The target was acyl carrier protein from Streptomyces.

Target sequence: MSPFTLEDLTAMVAEIAGAEAARALSEQPADAPFTSLGFDSMAVIELAERIQERYGVPIPDEAVHDLRTVRRTLDYVNGRAAVAAADGAR

Starting antibody Fv, numbered sequentially along its heavy (H:) and light (L:) chains: VH: QVQLQQSGPRLVRPSQTLSLTCAISGDSITSRRRLWNWIRQSPSRGLEWLGYTNLYTGVKNDYAVSVKSRITVNPDTSRNQFTLQLNSVTPEDTALYYCARGYILYGFDYWGQGTLVTVSS VL: QSALTQPASVSGSPGQSITISCTGTSSNVGLRNSVSWYQQHPDKAPKVLLYYVNKRPSGVSSRFSGSKSGNTASLTISGLQAEDQADYHCSSKEGLHRWVFGGGTKLTVL

In silico complex, binder last:
Amino acid sequence: MSPFTLEDLTAMVAEIAGAEAARALSEQPADAPFTSLGFDSMAVIELAERIQERYGVPIPDEAVHDLRTVRRTLDYVNGRAAVAAADGAR
Amino acid sequence: QVQLQQSGPRLVRPSQTLSLTCAISGDSITSRRRLWNWIRQSPSRGLEWLGYTNLYTGVKNDYAVSVKSRITVNPDTSRNQFTLQLNSVTPEDTALYYCARGYILYGFDYWGQGTLVTVSS
Amino acid sequence: QSALTQPASVSGSPGQSITISCTGTSSNVGLRNSVSWYQQHPDKAPKVLLYYVNKRPSGVSSRFSGSKSGNTASLTISGLQAEDQADYHCSSKEGLHRWVFGGGTKLTVL
Repeated sequence: MSPFTLEDLTAMVAEIAGAEAARALSEQPADAPFTSLGFDSMAVIELAERIQERYGVPIPDEAVHDLRTVRRTLDYVNGRAAVAAADGAR
Repeated sequence: QVQLQQSGPRLVRPSQTLSLTCAISGDSITSRRRLWNWIRQSPSRGLEWLGYTNLYTGVKNDYAVSVKSRITVNPDTSRNQFTLQLNSVTPEDTALYYCARGYILYGFDYWGQGTLVTVSS
Repeated sequence: QSALTQPASVSGSPGQSITISCTGTSSNVGLRNSVSWYQQHPDKAPKVLLYYVNKRPSGVSSRFSGSKSGNTASLTISGLQAEDQADYHCSSKEGLHRWVFGGGTKLTVL
């Protein structure tokens, strides 16, 4: 599996909230909260569901609260993908 | 098995408020990643999504633009149900009303039996 | 009128395959994979057939399949049967939390 990148995340934001939100996200620091883009918690849940659907990476409801910034989201998804790959190799 | 059971009056006078209730069994209105919707159907407009409620912190309900100024959808956790209120109805609001369980990405998997509401003097 | 365009009617004979189209815009069907299809028999509530373009819920026959190209989603029914005679509705996500429907297609099995 290829790493989940800022480009991938930006494309998903465009699907959820449009091109202007995606542009604004790409201009923010990686640690800026999604709420600075006007994302409510439903938009974050939609983001989590799109990631699960596209990459097969499980994101349980309790983990969704950790997806508050670009950096946390990229780290979480790539960290979960690495764990899933390791379990499958065993 | 998830079931949605609708109730409410079938005749409403113009300018009054249409009020319908949807009772949920086999699931909880507090379940995460659920949206609780109202959808109506008429011969002239087909199926028309009206709006939803949910119980996520910080998330607003959303409604169709055509009814946004007149509609409220509310949850009732104590009775495991949700309601539709549509104010200032006209004969154009005559339709078969459905409640439906929905998901953010996946549409509507369970529907109520439907309530035909006639708006007439 | 309807945000999504469907043919008003289609027909086919038992055993044939038919396709029902659902055409939207780049902001709904084109950009989003949140497209679903519902079957509605007379005097019954709609029943989900497909979601997320081509996924089938448990209990839905594999004769129902879905696809999307550009701004058009399609429902294909193979091995057409008499009980498939019904109305068919498409729906797509539009905007952040809103949904739109097609005008519906009446399928007649001859």

All structures and effects on binding were computed, and none was tested experimentally.

## Round 1: L:K55Y

The L:K55Y form of the binder was predicted to grip the target less tightly than the starting design, which remained the incumbent. In CDR-L2, L:K55 had formed a salt bridge with target E53 (target residues carry no prefix). The variant could not be placed reliably, but losing a positive charge beside this carboxylate was a plausible cost.

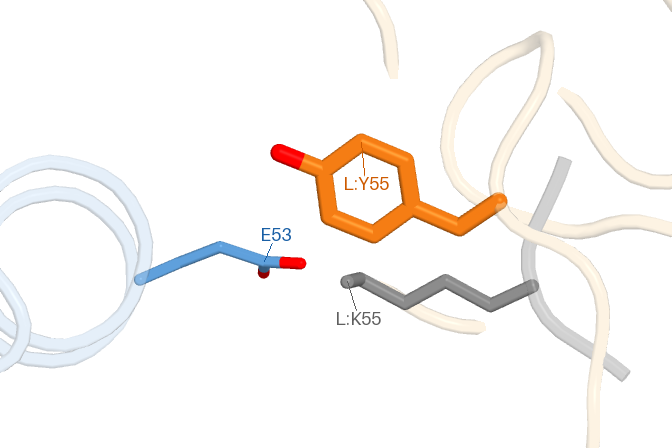
L:K55Y near E53, with the old side chain in gray, the new one in orange and the target in blue. Here and below, any dashes link polar atoms that lie close in one sampled model; the text goes by what most predictions agree on, which may be fewer bonds.

## Round 2: H:R33L

When H:R33L was assessed, the binder underperformed the incumbent in predicted binding. This CDR-H1 arginine had lain against E49 and D61, formed a salt bridge with D61 and hydrogen-bonded to the I59 backbone. Leucine could supply neither polar interaction, which probably mattered, although its own placement was uncertain.

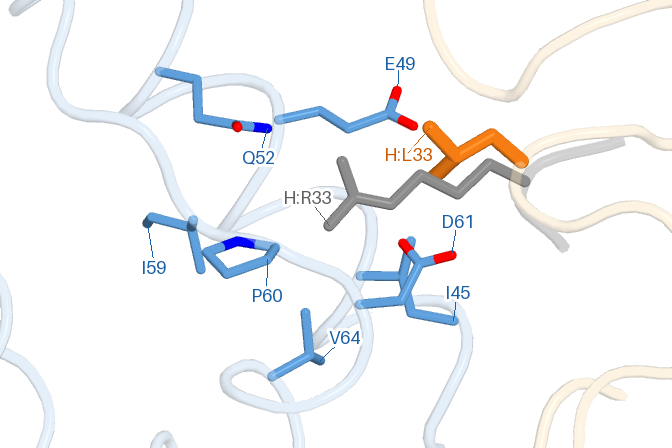
H:R33L superimposed on the earlier pose, near target E49, I59 and D61.

## Round 3: L:R32N and L:L96M

The net result of L:R32N with L:L96M was poorer predicted binding. L:R32, in CDR-L1, had hydrogen-bonded to the E15 backbone despite lying near the like charge of target R50, while L:L96, in CDR-L3, had rested against I16 and A43. No dependable binding geometry emerged, and the loss could not be assigned to either substitution.

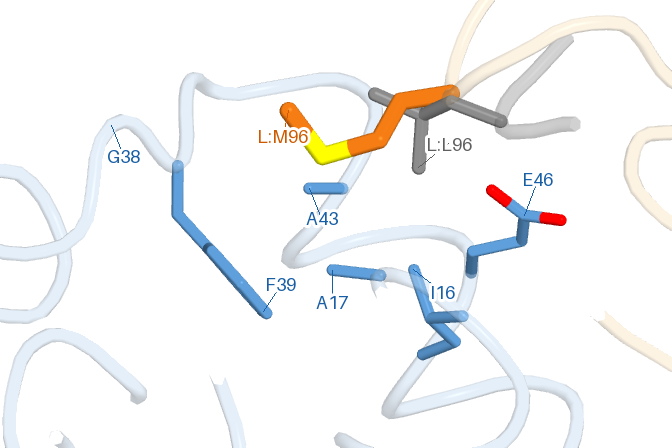
L:L96M near target I16, A17 and A43.

## Round 4: H:R33A

According to the prediction, H:R33A left the binder holding the target less tightly. The new complex was poorly defined, but a methyl group could not reproduce the arginine's bonds to D61 and I59. That both leucine and alanine fell short suggested a need for a long, charged hydrogen-bond donor.

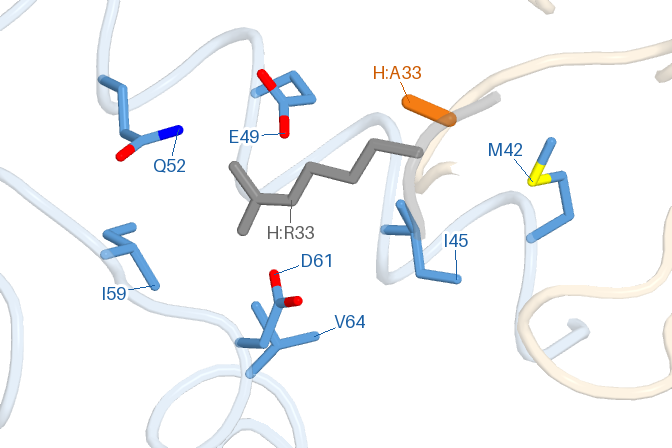
H:R33A near target E49, I59 and D61.

## Round 5: H:K60T

Given H:K60T, the variant was expected to surpass the incumbent in binding, and it was carried forward. The CDR-H2 lysine had made no persistent contact, and threonine only grazed M42. Elsewhere, H:Y56 gained contact with D61 and L:H97 with D40, while H:V59 lost M42. The benefit may therefore have been indirect, with a shorter, neutral residue letting nearby loops settle differently.

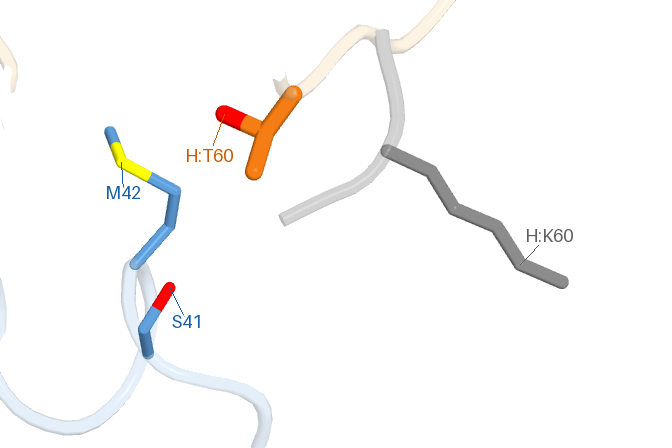
H:K60T near target S41 and M42.

## Round 6: H:T57A and H:Y103R

The form carrying H:T57A and H:Y103R was predicted to grip the target more tightly and became the incumbent. In CDR-H2, alanine gave up threonine's hydrogen bond to S41 and its contact with I45, merely brushing S41. In CDR-H3, arginine replaced a tyrosine that had no stable contact and formed a salt bridge with E49.

H:R33 also gained contact with I45, H:Y106 with E49, and L:R32 a backbone hydrogen bond to R50. H:Y56 lost D61, and E46 lost its contact with H:L105 and a salt bridge to L:R32. Added positive charge facing an acidic helix may have outweighed these losses, but neither substitution was tested alone.

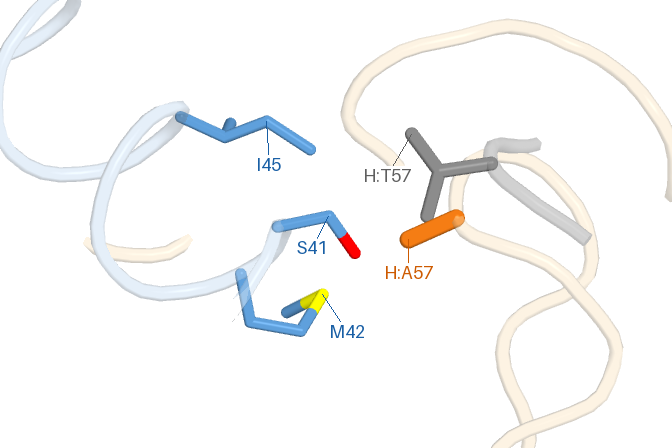
H:T57A near target S41, M42 and I45.

## Round 7: L:L31K and L:N33F

On assessment, the binder with L:L31K and L:N33F underperformed the incumbent in modelled affinity. In CDR-L1, L:L31 had contacted A14 and E15, and L:N33 had hydrogen-bonded to E15. Both replacements instead faced R50, lysine marginally and phenylalanine more closely. Hydrogen bonds from L:R32 to R50 and L:Y52 to R54 also disappeared, suggesting that the light chain's fit had been disturbed.

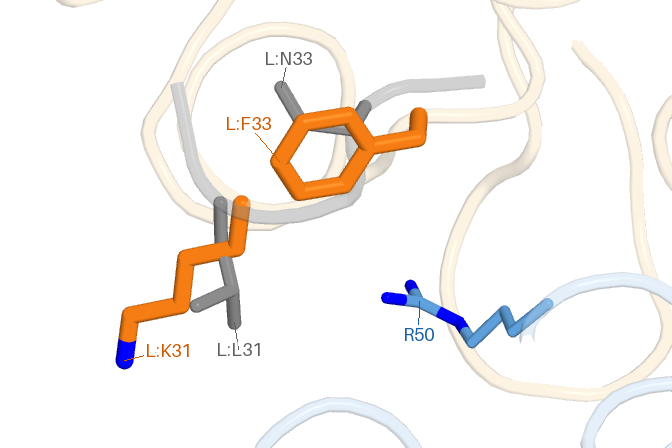
L:L31K and L:N33F near target R50, with the old binder superimposed on the new pose.

## Round 8: L:R32W

For L:R32W, the verdict was much poorer predicted binding. In the incumbent, the arginine hydrogen-bonded to the backbones of E15 and I16 and made a backbone hydrogen bond with R50. The variant's position was unresolved, but a rigid, bulky indole probably could not reach those carbonyls as the flexible arginine had.

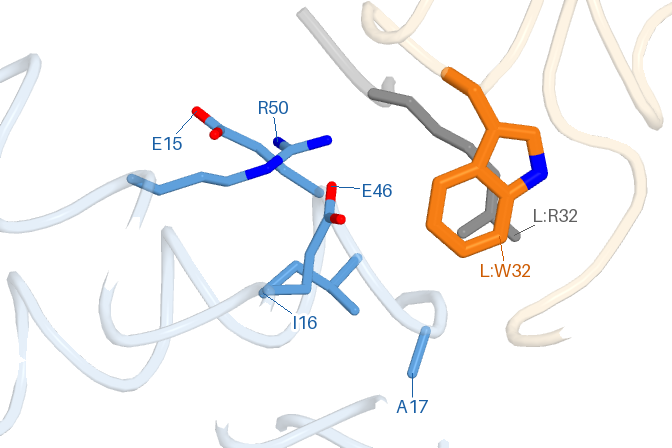
L:R32W near target E15, I16 and R50.

## Round 9: H:N54W

In the model, H:N54W left the binder holding the target about as tightly, and it was not retained. The CDR-H2 asparagine had contacted M42, whereas tryptophan spread across S41, M42 and I45, and H:Y52 also met M42. The site evidently had room for a large ring, but broader contact brought no predicted advantage.

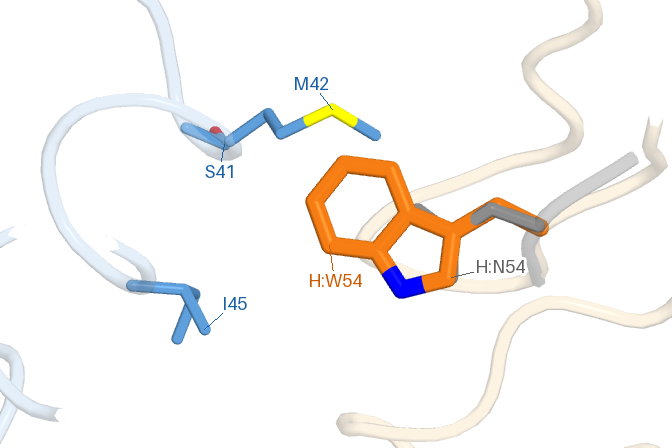
H:N54W near target S41, M42 and I45.

## Round 10: H:Y56N and H:L105R

With H:Y56N and H:L105R, the variant was expected to fall far short of the incumbent in binding. H:Y56, in CDR-H2, had covered I45, and H:L105, in CDR-H3, had nestled against E49 and R50. No trustworthy arrangement was obtained. Either substitution could have removed nonpolar packing, and the new arginine might also have been repelled by R50.

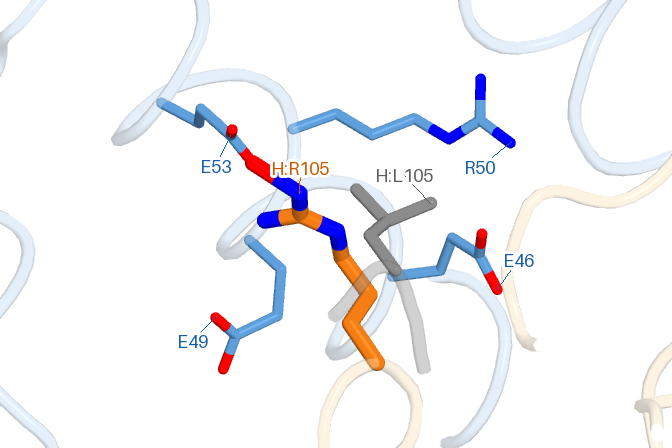
H:L105R near target E46, E49, R50 and E53.

## Round 11: L:K93Y

The L:K93Y form was computed to grip the target less tightly. Tyrosine preserved this CDR-L3 position's contact with E46 but exchanged the salt bridge for a hydrogen bond, apparently an inadequate substitute. Although L:K55 gained a salt bridge with E53, L:R32 approached the like charge of R50, H:I104 lost I45, and L:N33 lost its hydrogen bond to E15.

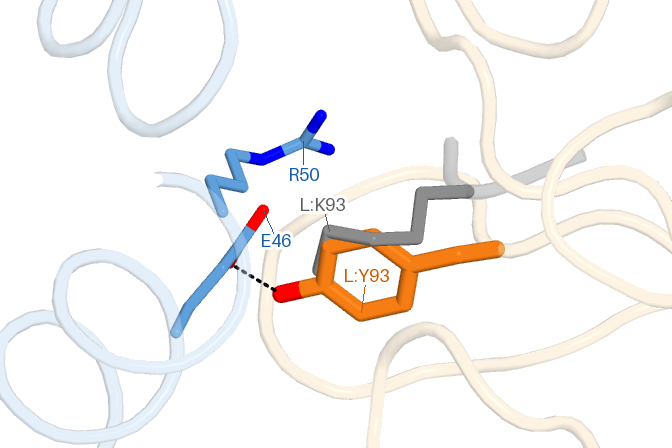
L:K93Y near target E46 and R50.

## Round 12: L:R32S and L:Y51F

Assessed together, L:R32S and L:Y51F gave a binder predicted to underperform the incumbent. Serine lost the arginine's hydrogen bonds and only skimmed R50, while phenylalanine lost the framework tyrosine's contact with E53. The salt bridge from H:R103 to E49 also disappeared, and gains that included one from L:K55 to E53 did not compensate. Either the shortened side chain or the missing tyrosine hydroxyl could have been responsible.

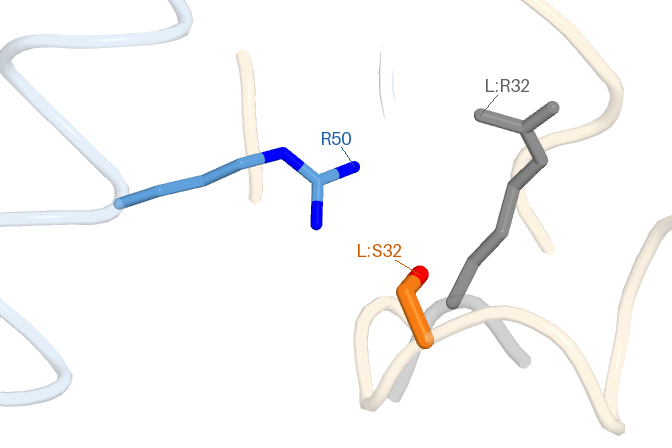
L:R32S near target R50, with the old binder superimposed on the new pose.

## Round 13: H:L105N and L:R32N

The outcome of H:L105N with L:R32N was far poorer predicted binding. The pair removed both the leucine lying against E49 and R50 and the arginine bonded to the E15 and I16 backbones. Asparagine was plausibly too polar for the first role and too short for the second, though the complex could not be modelled with confidence and the effects were not separated.

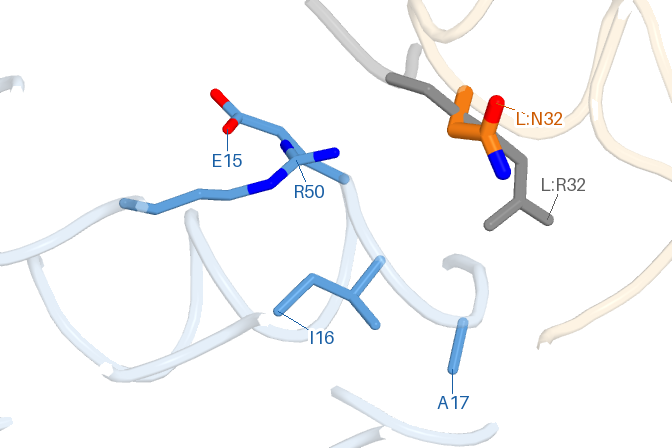
L:R32N near target E15, I16 and R50.

## Round 14: H:L105Y

By the prediction, H:L105Y left the binder holding the target much less tightly. This single substitution isolated the importance of the leucine against E49 and R50. Tyrosine's contacts could not be established, but the result suggested a snug site suited to a compact aliphatic group, consistent with the paired arginine and asparagine variants.

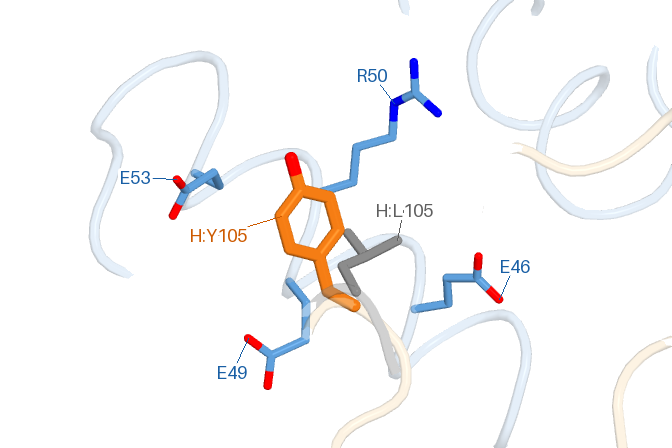
H:L105Y near target E46, E49, R50 and E53.

## Round 15: H:R33K and L:Y52H

Given H:R33K and L:Y52H, binding was expected to fall far below the incumbent's. Lysine kept the hydrogen bonds to Q52 and the I59 backbone, but lost I45 and paired with E49 instead of D61. In CDR-L2, histidine lost tyrosine's contact with E53 and hydrogen bond to R54, scarcely reaching R50.

L:N33 also left E15, and new contacts, including H:Y56 with V64, did not offset the losses. Conserving charge and aromaticity thus seemed insufficient, although each substitution's share remained unknown.

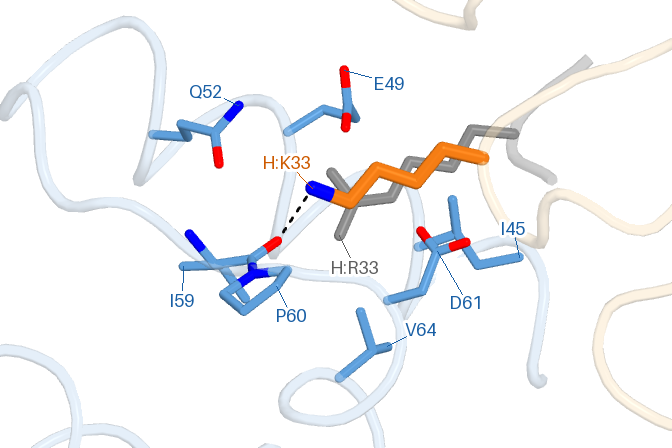
H:R33K near target E49, Q52, I59 and D61.

## Round 16: H:A57T and H:G102R

The form bearing H:A57T and H:G102R was predicted to grip the target more tightly and became the incumbent. The restored threonine sat more fully against S41, whereas CDR-H3 position H:102 made no lasting contact as either glycine or arginine. H:Y52 gained contact with M42, L:Y52 with R50, and L:K93 a hydrogen bond to the I16 backbone, while H:R103 lost its salt bridge with E49. The contacts did not clearly explain the gain, which could have reflected threonine packing, a stiffer loop or longer-range attraction to the acidic surface.

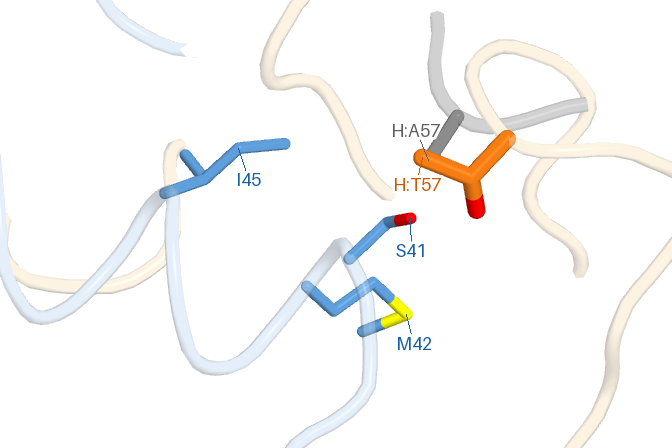
H:A57T near target S41, M42 and I45.

## What the predictions favored

The best design came from round 16 and was predicted to bind far better than the start, from which it differed by H:K60T, H:G102R and H:Y103R.

Its sequence was: VH: QVQLQQSGPRLVRPSQTLSLTCAISGDSITSRRRLWNWIRQSPSRGLEWLGYTNLYTGVTNDYAVSVKSRITVNPDTSRNQFTLQLNSVTPEDTALYYCARRRILYGFDYWGQGTLVTVSS VL: QSALTQPASVSGSPGQSITISCTGTSSNVGLRNSVSWYQQHPDKAPKVLLYYVNKRPSGVSSRFSGSKSGNTASLTISGLQAEDQADYHCSSKEGLHRWVFGGGTKLTVL

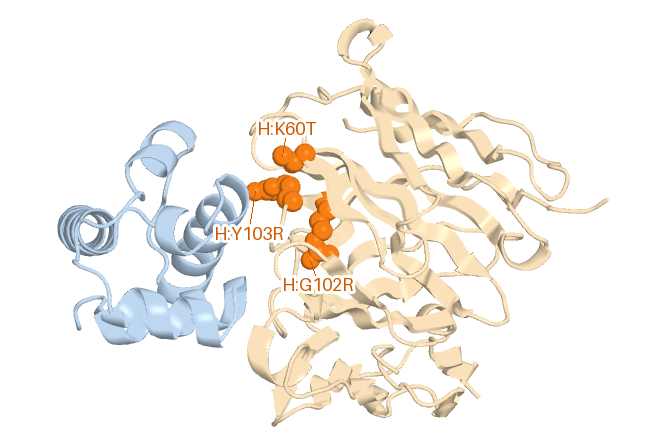
The final complex, with the target in pale blue, the binder in pale orange and side chains differing from the start as orange spheres.

The predictions favored well-placed positive side chains facing the target's carboxylates and backbone carbonyls: arginine at H:33 for D61 and I59, arginine at L:32 for the backbone around I16, lysine at L:93 for E46, and lysine at L:55 near E53. At the center, they favored leucine at H:105 against E49 and R50, flanked by H:I104 on M42, I45 and E46. Tyrosines H:Y106, L:Y51 and L:Y52 surrounded E53, H:Y56 covered I45, and L:L31 and L:N33 met A14 and E15.

Gains came from around this core, with threonine preferred to lysine at H:60 and arginines at H:102 and H:103 each appearing in a favorable pair, while H:54 tolerated extra bulk. The predictions disfavored neutralizing the contacting basic residues, shortening the arginines at H:33 and L:32, or placing an aromatic ring at L:32 or H:105. Variants with polar residues at H:105 or lysine at L:31 also fared poorly, though only tested in pairs, so positive charge appeared useful only where it left the existing fit intact.